Mutations in a minibinder against a SufBD core domain protein

Our target is the SUF system FeS cluster assembly SufBD core domain-containing protein from Candidatus Roizmanbacteria.

Target sequence: MKPHFISINGKNNTVVLDKPGRYIIYFSNISGTISCRIEAENVEAYLVGLYDMHKSEKYVVHTEQIHISPHSFSDLFVLSVAQGSSSLAFSGLIRIEKNAQQSHAYQKNQNLILSNDAFVDSRPILEILADDVFCTHGSTSGPISKDQIQYLRMRGLSLKEAEEVSVEGFKQQVYDKLHTLGIDKYVGHK

Starting binder sequence: MFSFSKNSRYWMEVRHRGSSFSIDQDGDKASATLRFANGDELELAFDPDVADEVVDLLTDIVFRAR

Co-folded model of the target and the binder:
Amino acid sequence: MKPHFISINGKNNTVVLDKPGRYIIYFSNISGTISCRIEAENVEAYLVGLYDMHKSEKYVVHTEQIHISPHSFSDLFVLSVAQGSSSLAFSGLIRIEKNAQQSHAYQKNQNLILSNDAFVDSRPILEILADDVFCTHGSTSGPISKDQIQYLRMRGLSLKEAEEVSVEGFKQQVYDKLHTLGIDKYVGHK
Amino acid sequence: MFSFSKNSRYWMEVRHRGSSFSIDQDGDKASATLRFANGDELELAFDPDVADEVVDLLTDIVFRAR
Repeated sequence: MKPHFISINGKNNTVVLDKPGRYIIYFSNISGTISCRIEAENVEAYLVGLYDMHKSEKYVVHTEQIHISPHSFSDLFVLSVAQGSSSLAFSGLIRIEKNAQQSHAYQKNQNLILSNDAFVDSRPILEILADDVFCTHGSTSGPISKDQIQYLRMRGLSLKEAEEVSVEGFKQQVYDKLHTLGIDKYVGHK
Repeated sequence: MFSFSKNSRYWMEVRHRGSSFSIDQDGDKASATLRFANGDELELAFDPDVADEVVDLLTDIVFRAR
């Protein structure tokens, strides 16, 4: 499938999807609102966010997956790495209007927290006005696995090197997702 | 699926046809509030380890409430 790729770099972004197709909405290290309105059937909307945060960087992001037409799909994947004294406040709305029957809407938020001074606040809101829908949310936040760090250190890596390898492996999930969705070239890699 | 550290705050709300539930997890403490369309509320505390089961139960209740 040939996807439509949309990279977000502004503070207030409304994306209206009024034709069937696959749409990837990508954002990284921005604050603001990203509202995706699904106004056609047979839409596949993928919101993909990457927050690689260092020092005292702080981001506040609000996303909206708004299903207006029936028989469409949306999926949000937001991944963060919080180092130093950085923070992310993520809120995500899934709204399924009464007439948007047989909508599928999903959210997944994964946060890797590498410092006692870093913090992540996650607030999903699911407003489901229709009855015949599929909608879920998942969220995880935590440090790098102690077993993973110990394994890498036993292979000769310093603590810092083991953390760096683990962080890069964690972020690879975003690049792998984009590839699976049909994006042949990286965007936003750093 | 839900898994959280002490350096995070998690709030979730599901609304359906005038009823709703919310989950608030702050560190090791987790609570839920179920709100009915008539304004009645039920509040409960639970072990974060069973959060998935609590969310499933409250979801069933909210989608069955009239």

Every structure and effect on binding described here comes from computational prediction, not laboratory measurement.

Mutant 1. The variant with binder mutations F4→W, N7→S, R9→N and E13→G probably binds far less strongly than the starting design, which remains the current lead. Originally, the binder's N7 rests against target I113 and N116, while R9 and E13, in its second strand, pair backbone to backbone with the target strand spanning V120 to L126. The mutant cannot be placed reliably. Glycine may loosen that pairing, but we cannot separate the four mutations.

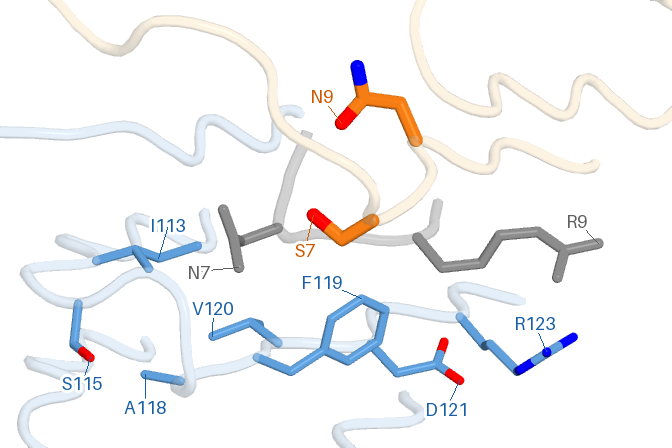
N7→S and R9→N overlaid on the starting pose near I113, F119 and D121, with old side chains gray, new ones orange and target residues blue. Each close-up shows one of several predicted models, with close polar atoms joined by dashes; only those that persist from model to model count as bonds in the text.

Mutant 2. The binder with F2→W, S3→V, N7→Q and M12→L should bind the target far less avidly than the current lead. In the lead, first-strand S3 pairs with target S139 and S141, N7 hydrogen-bonds to the target backbone at N116 and A118, and M12 touches target P124. No dependable complex emerges for the mutant. Perhaps the longer glutamine misplaces its amide.

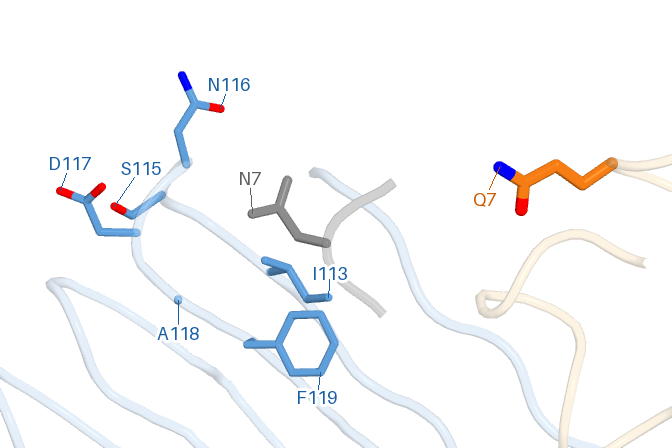
N7→Q overlaid on the starting pose near target I113, N116 and A118.

Mutant 3. Relative to the current lead, N7→G, W11→R, M12→L and S19→H make the design a better predicted binder. The binder's G7 gives up asparagine's side-chain contacts but keeps the backbone bond to target V120. R11 lies against target R123, as tryptophan does, and adds a salt bridge to target D121. L12 reaches target H137 as well as P124, while position 19 makes no lasting contact. The salt bridge and packing plausibly help, and all four mutations carry forward.

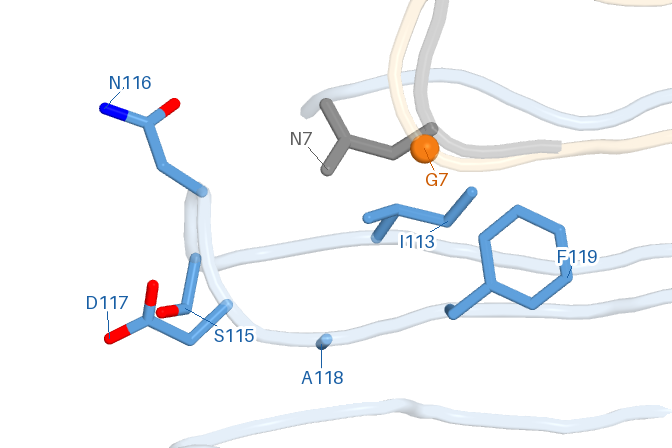
N7→G near target I113, N116 and A118.

Mutant 4. Introduce R11→K, L12→M, E13→T and F21→A, and what you get is a steep decline in predicted binding, with no trustworthy pose. The first two alter the lead's partners for target D121 and H137. The binder's F21 has no steady target contact, so trimming it might instead weaken the fold.

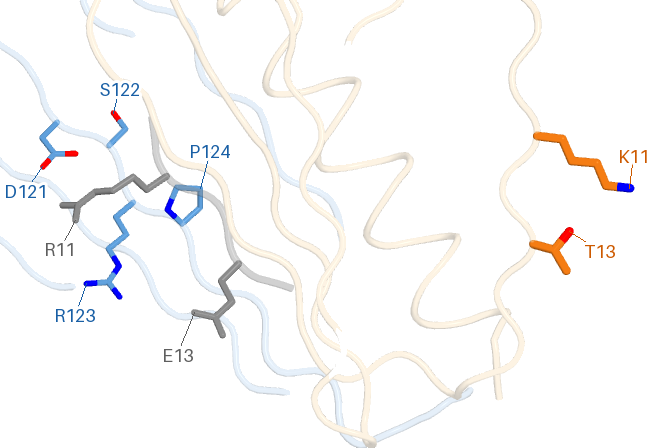
R11→K and E13→T overlaid on the lead's pose along target D121 to P124.

Mutant 5. With S5→A, R9→A, Y10→N and R17→Y, the binder likely ranks far below the current lead. Its pose shifts: position 5 loses its backbone bond to target S141, position 9 unpairs from target V120 and S122, and position 10 leaves target P124, H137 and S139. Y17 trades a salt bridge with target D131 for contact with L129. New packing on target I125 and L126 apparently cannot compensate.

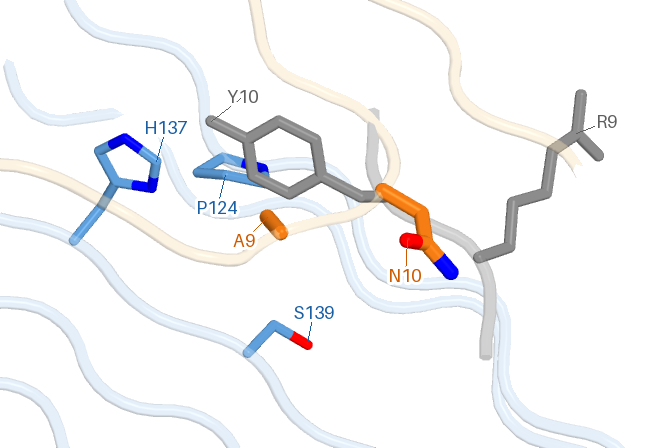
R9→A and Y10→N near target P124, H137 and S139, with the old binder overlaid on the new pose.

Mutant 6. The F2→K, H16→G variant probably binds much less strongly, and its placement is uncertain. In the lead, F2 leans on target H137, and H16 hydrogen-bonds to target D131 and the I128 backbone. Lysine has no ring to offer and glycine no side chain, so both binder strands may lose support.

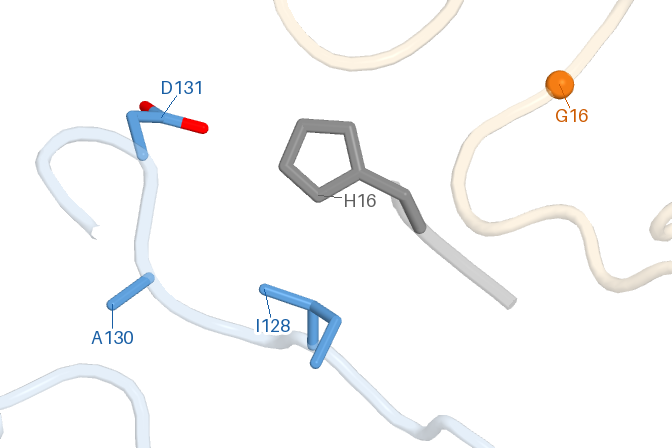
H16→G overlaid on the lead's pose near target I128, A130 and D131.

Mutant 7. The binder with F2→Y, Y10→F, E13→T and T59→E should bind more avidly than the current lead. Its F10, lacking a hydroxyl, drops the hydrogen bond to target H137 and nestles against S122, P124 and S139. Meanwhile, the binder's Y2 and helix residue E59 each gain a hydrogen bond to that histidine, and T13 preserves the backbone pairing. Better polar partners for the histidine may explain the gain, even though R11's salt bridge disappears. We keep all four mutations.

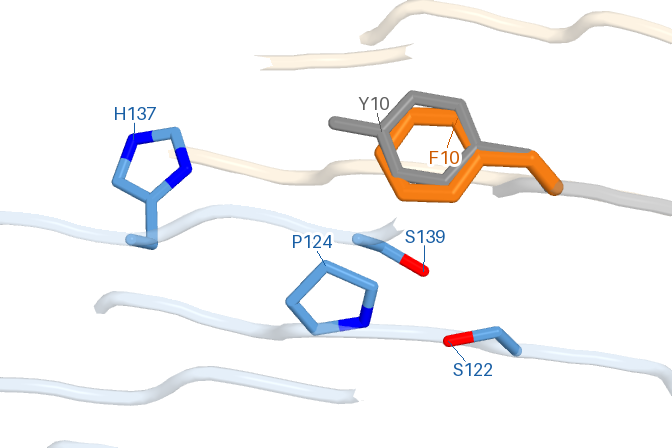
Y10→F among target S122, P124, H137 and S139.

Mutant 8. Relative to the current lead, G7→I and R11→E are expected to make a poorer binder. Its I7 touches target I113 and N116 but loses the backbone bond to V120. E11 turns a like-charge encounter with target R123 into a salt bridge. That sounds attractive, yet branched isoleucine may strain the loop enough to outweigh it.

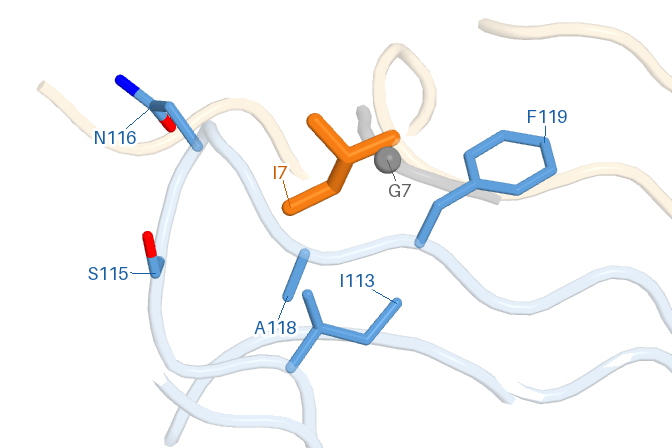
G7→I near target I113 and N116.

Mutant 9. Introduce F36→L and E43→D, and you get an improvement in modelled binding, so both join the current lead. They sit in the binder's fourth and fifth strands, without steady target contact before or after. Elsewhere, R11 regains its salt bridge to target D121, Y2 adds packing against target S139, and R9 no longer lies near the like-charged target R123. The fold may adjust subtly, but direct contacts don't explain this result.

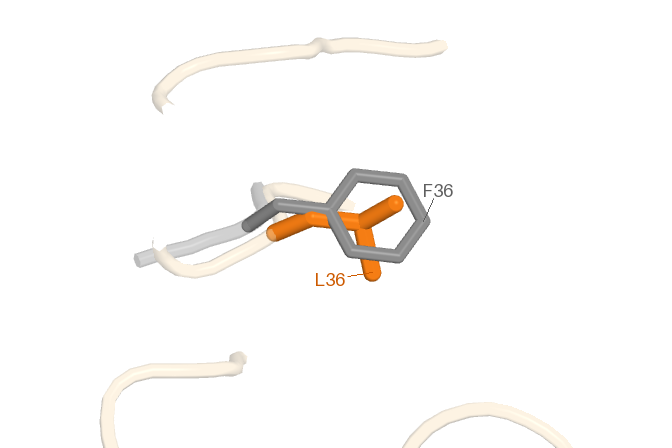
F36→L, with no target residue close enough to draw.

Mutant 10. With S8→L, R11→K, R15→M and R17→Q, the binder likely ranks far below the current lead, and no convincing complex appears. The lead's R11, R15 and R17 form salt bridges with target D121, E127 and D131, respectively. Lysine keeps its charge, but methionine and glutamine are neutral, presumably a poorer match for this acidic stretch.

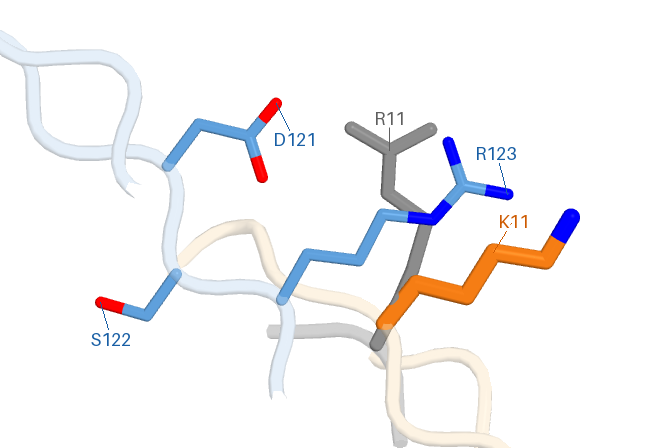
R11→K overlaid on the lead's pose beside target D121, S122 and R123.

Mutant 11. The M1→A, S3→L, T13→W, F63→Y variant probably binds far less strongly. The lead's M1 and S3 pair with the target backbone around S139, T13 pairs with target P124 and L126, and helix residue F63 rests on target I128. Bulkier side chains might disturb the pairing, though without a reliable pose that remains a guess.

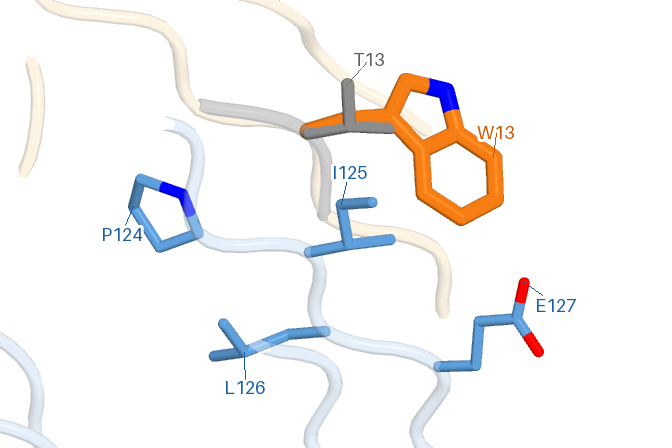
T13→W overlaid on the lead's pose along target P124 to E127.

Mutant 12. The binder with R15→L and F63→W should bind much less avidly than the current lead, and it docks differently. Position 15 loses its salt bridge to target E127 and its backbone bonds to L126 and I128, pairing with C135 instead. Position 63 moves from target I128 to F134. These hydrophobic contacts seem a poor substitute for the original strand alignment.

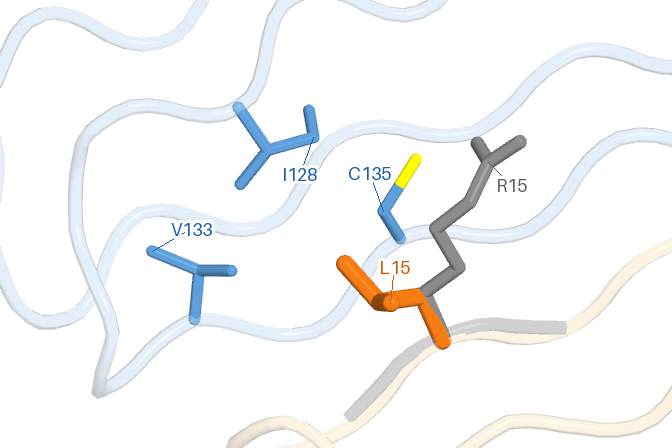
R15→L near target I128, V133 and C135, with the old binder overlaid on the new pose.

Mutant 13. Relative to the current lead, Y2→F, G7→M, L12→A and E59→A make a far poorer predicted binder. Binder positions 2, 12 and 59 all let go of target H137, and the first strand unpairs from target S139. M7 keeps the backbone bond to target V120 and adds packing on I113 and N116, so the losses around the histidine look the likelier cause.

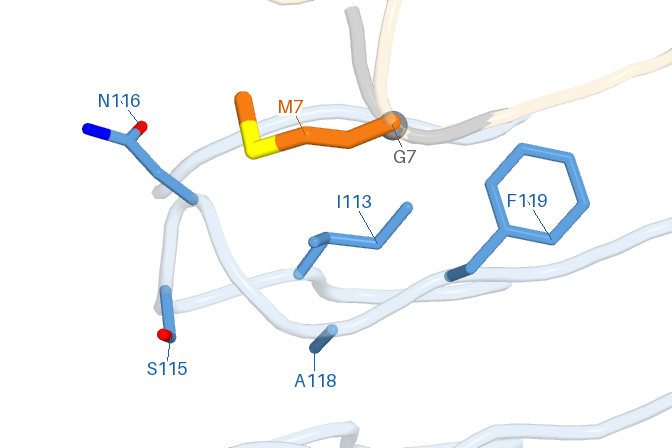
G7→M near target I113 and N116.

Mutant 14. Introduce Y2→H, F4→W, E59→Q and F63→Y, and you get a decline in computed binding. The binder's H2 and Q59 still hydrogen-bond to target H137, which may limit the damage, but H2 lacks tyrosine's packing against target S139. W4, like phenylalanine, only grazes the target. Y63 loosens its hold on target I128, perhaps because a hydroxyl suits that nonpolar spot poorly.

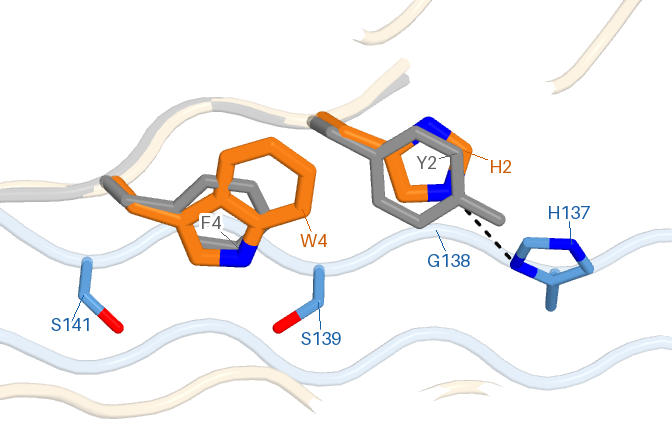
Y2→H and F4→W near target H137, G138, S139 and S141.

Mutant 15. With Y2→M, S8→E, R11→K and R17→I, the binder likely ranks far below the current lead, with no credible placement. Methionine cannot reproduce Y2's hydrogen bond to target H137, nor isoleucine R17's salt bridge to target D131, while the lead's S8 merely brushes the target. R11→K again accompanies a large drop, though never as the only mutation.

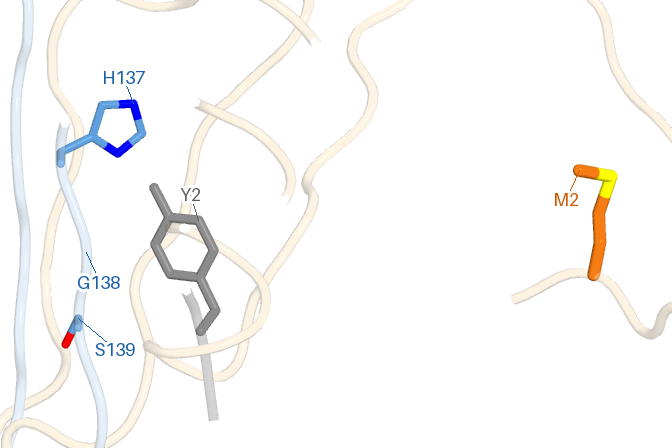
Y2→M overlaid on the lead's pose beside target H137, G138 and S139.

Mutant 16. The Y2→R, R9→E, T13→Q, R15→S variant probably binds much less strongly, and its pose is unresolved. It removes the ring that meets target H137 and the charge that meets target E127. The lead's R9 and T13 both pair with the target backbone, and replacing R9, which rests on target F119, could put an acid uncomfortably near target D121.

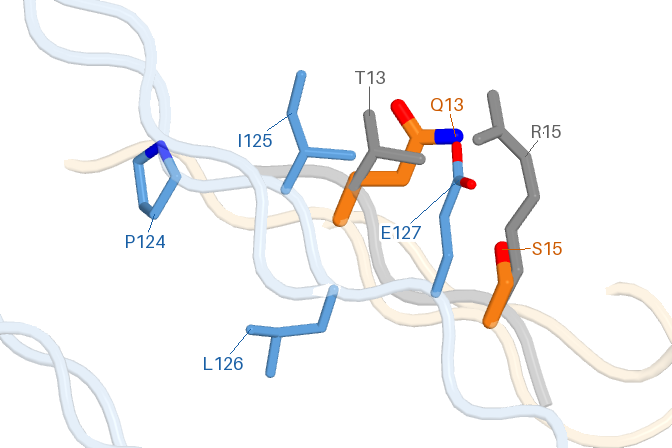
R15→S and T13→Q along target P124 to E127.

The best design overall is mutant 9, predicted to bind far better than the start. It carries F2→Y, N7→G, Y10→F, W11→R, M12→L, E13→T, S19→H, F36→L, E43→D and T59→E.

Final sequence: MYSFSKGSRFRLTVRHRGHSFSIDQDGDKASATLRLANGDELDLAFDPDVADEVVDLLEDIVFRAR

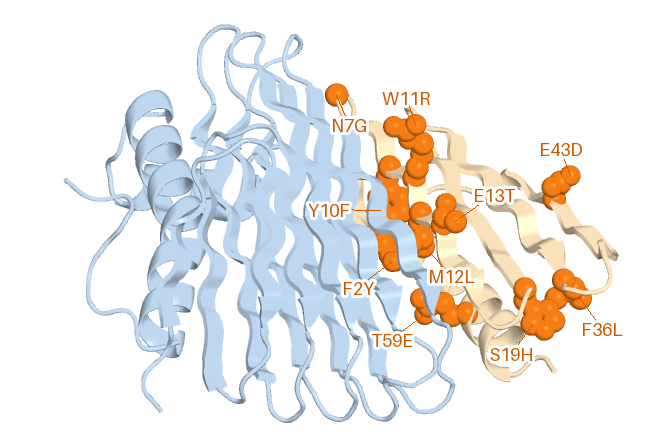
The final complex, with the target pale blue, the binder pale orange and side chains that differ from the start as orange spheres.

So what does this target want? The predictions favor backbone pairing along two target strands: binder positions 1, 3 and 5 against S139 and S141, and the odd positions from 7 to 15 against V120 through I128. Around target H137 and P124, they favor tyrosine at 2, phenylalanine at 10, leucine at 12 and glutamate at 59, combining packing with hydrogen bonds. They also favor arginines at 11, 15 and 17 for the target's acids, histidine at 16 for target D131, glycine in the loop at 7, and nonpolar V14 and F63 against target L126 and I128.

The predictions argue against neutralizing those arginines, stripping target H137 of its partners, putting glycine in the second strand, or gaining hydrophobic contact at the expense of backbone bonds. Since every mutant combines several mutations, each preference for a single residue remains an inference.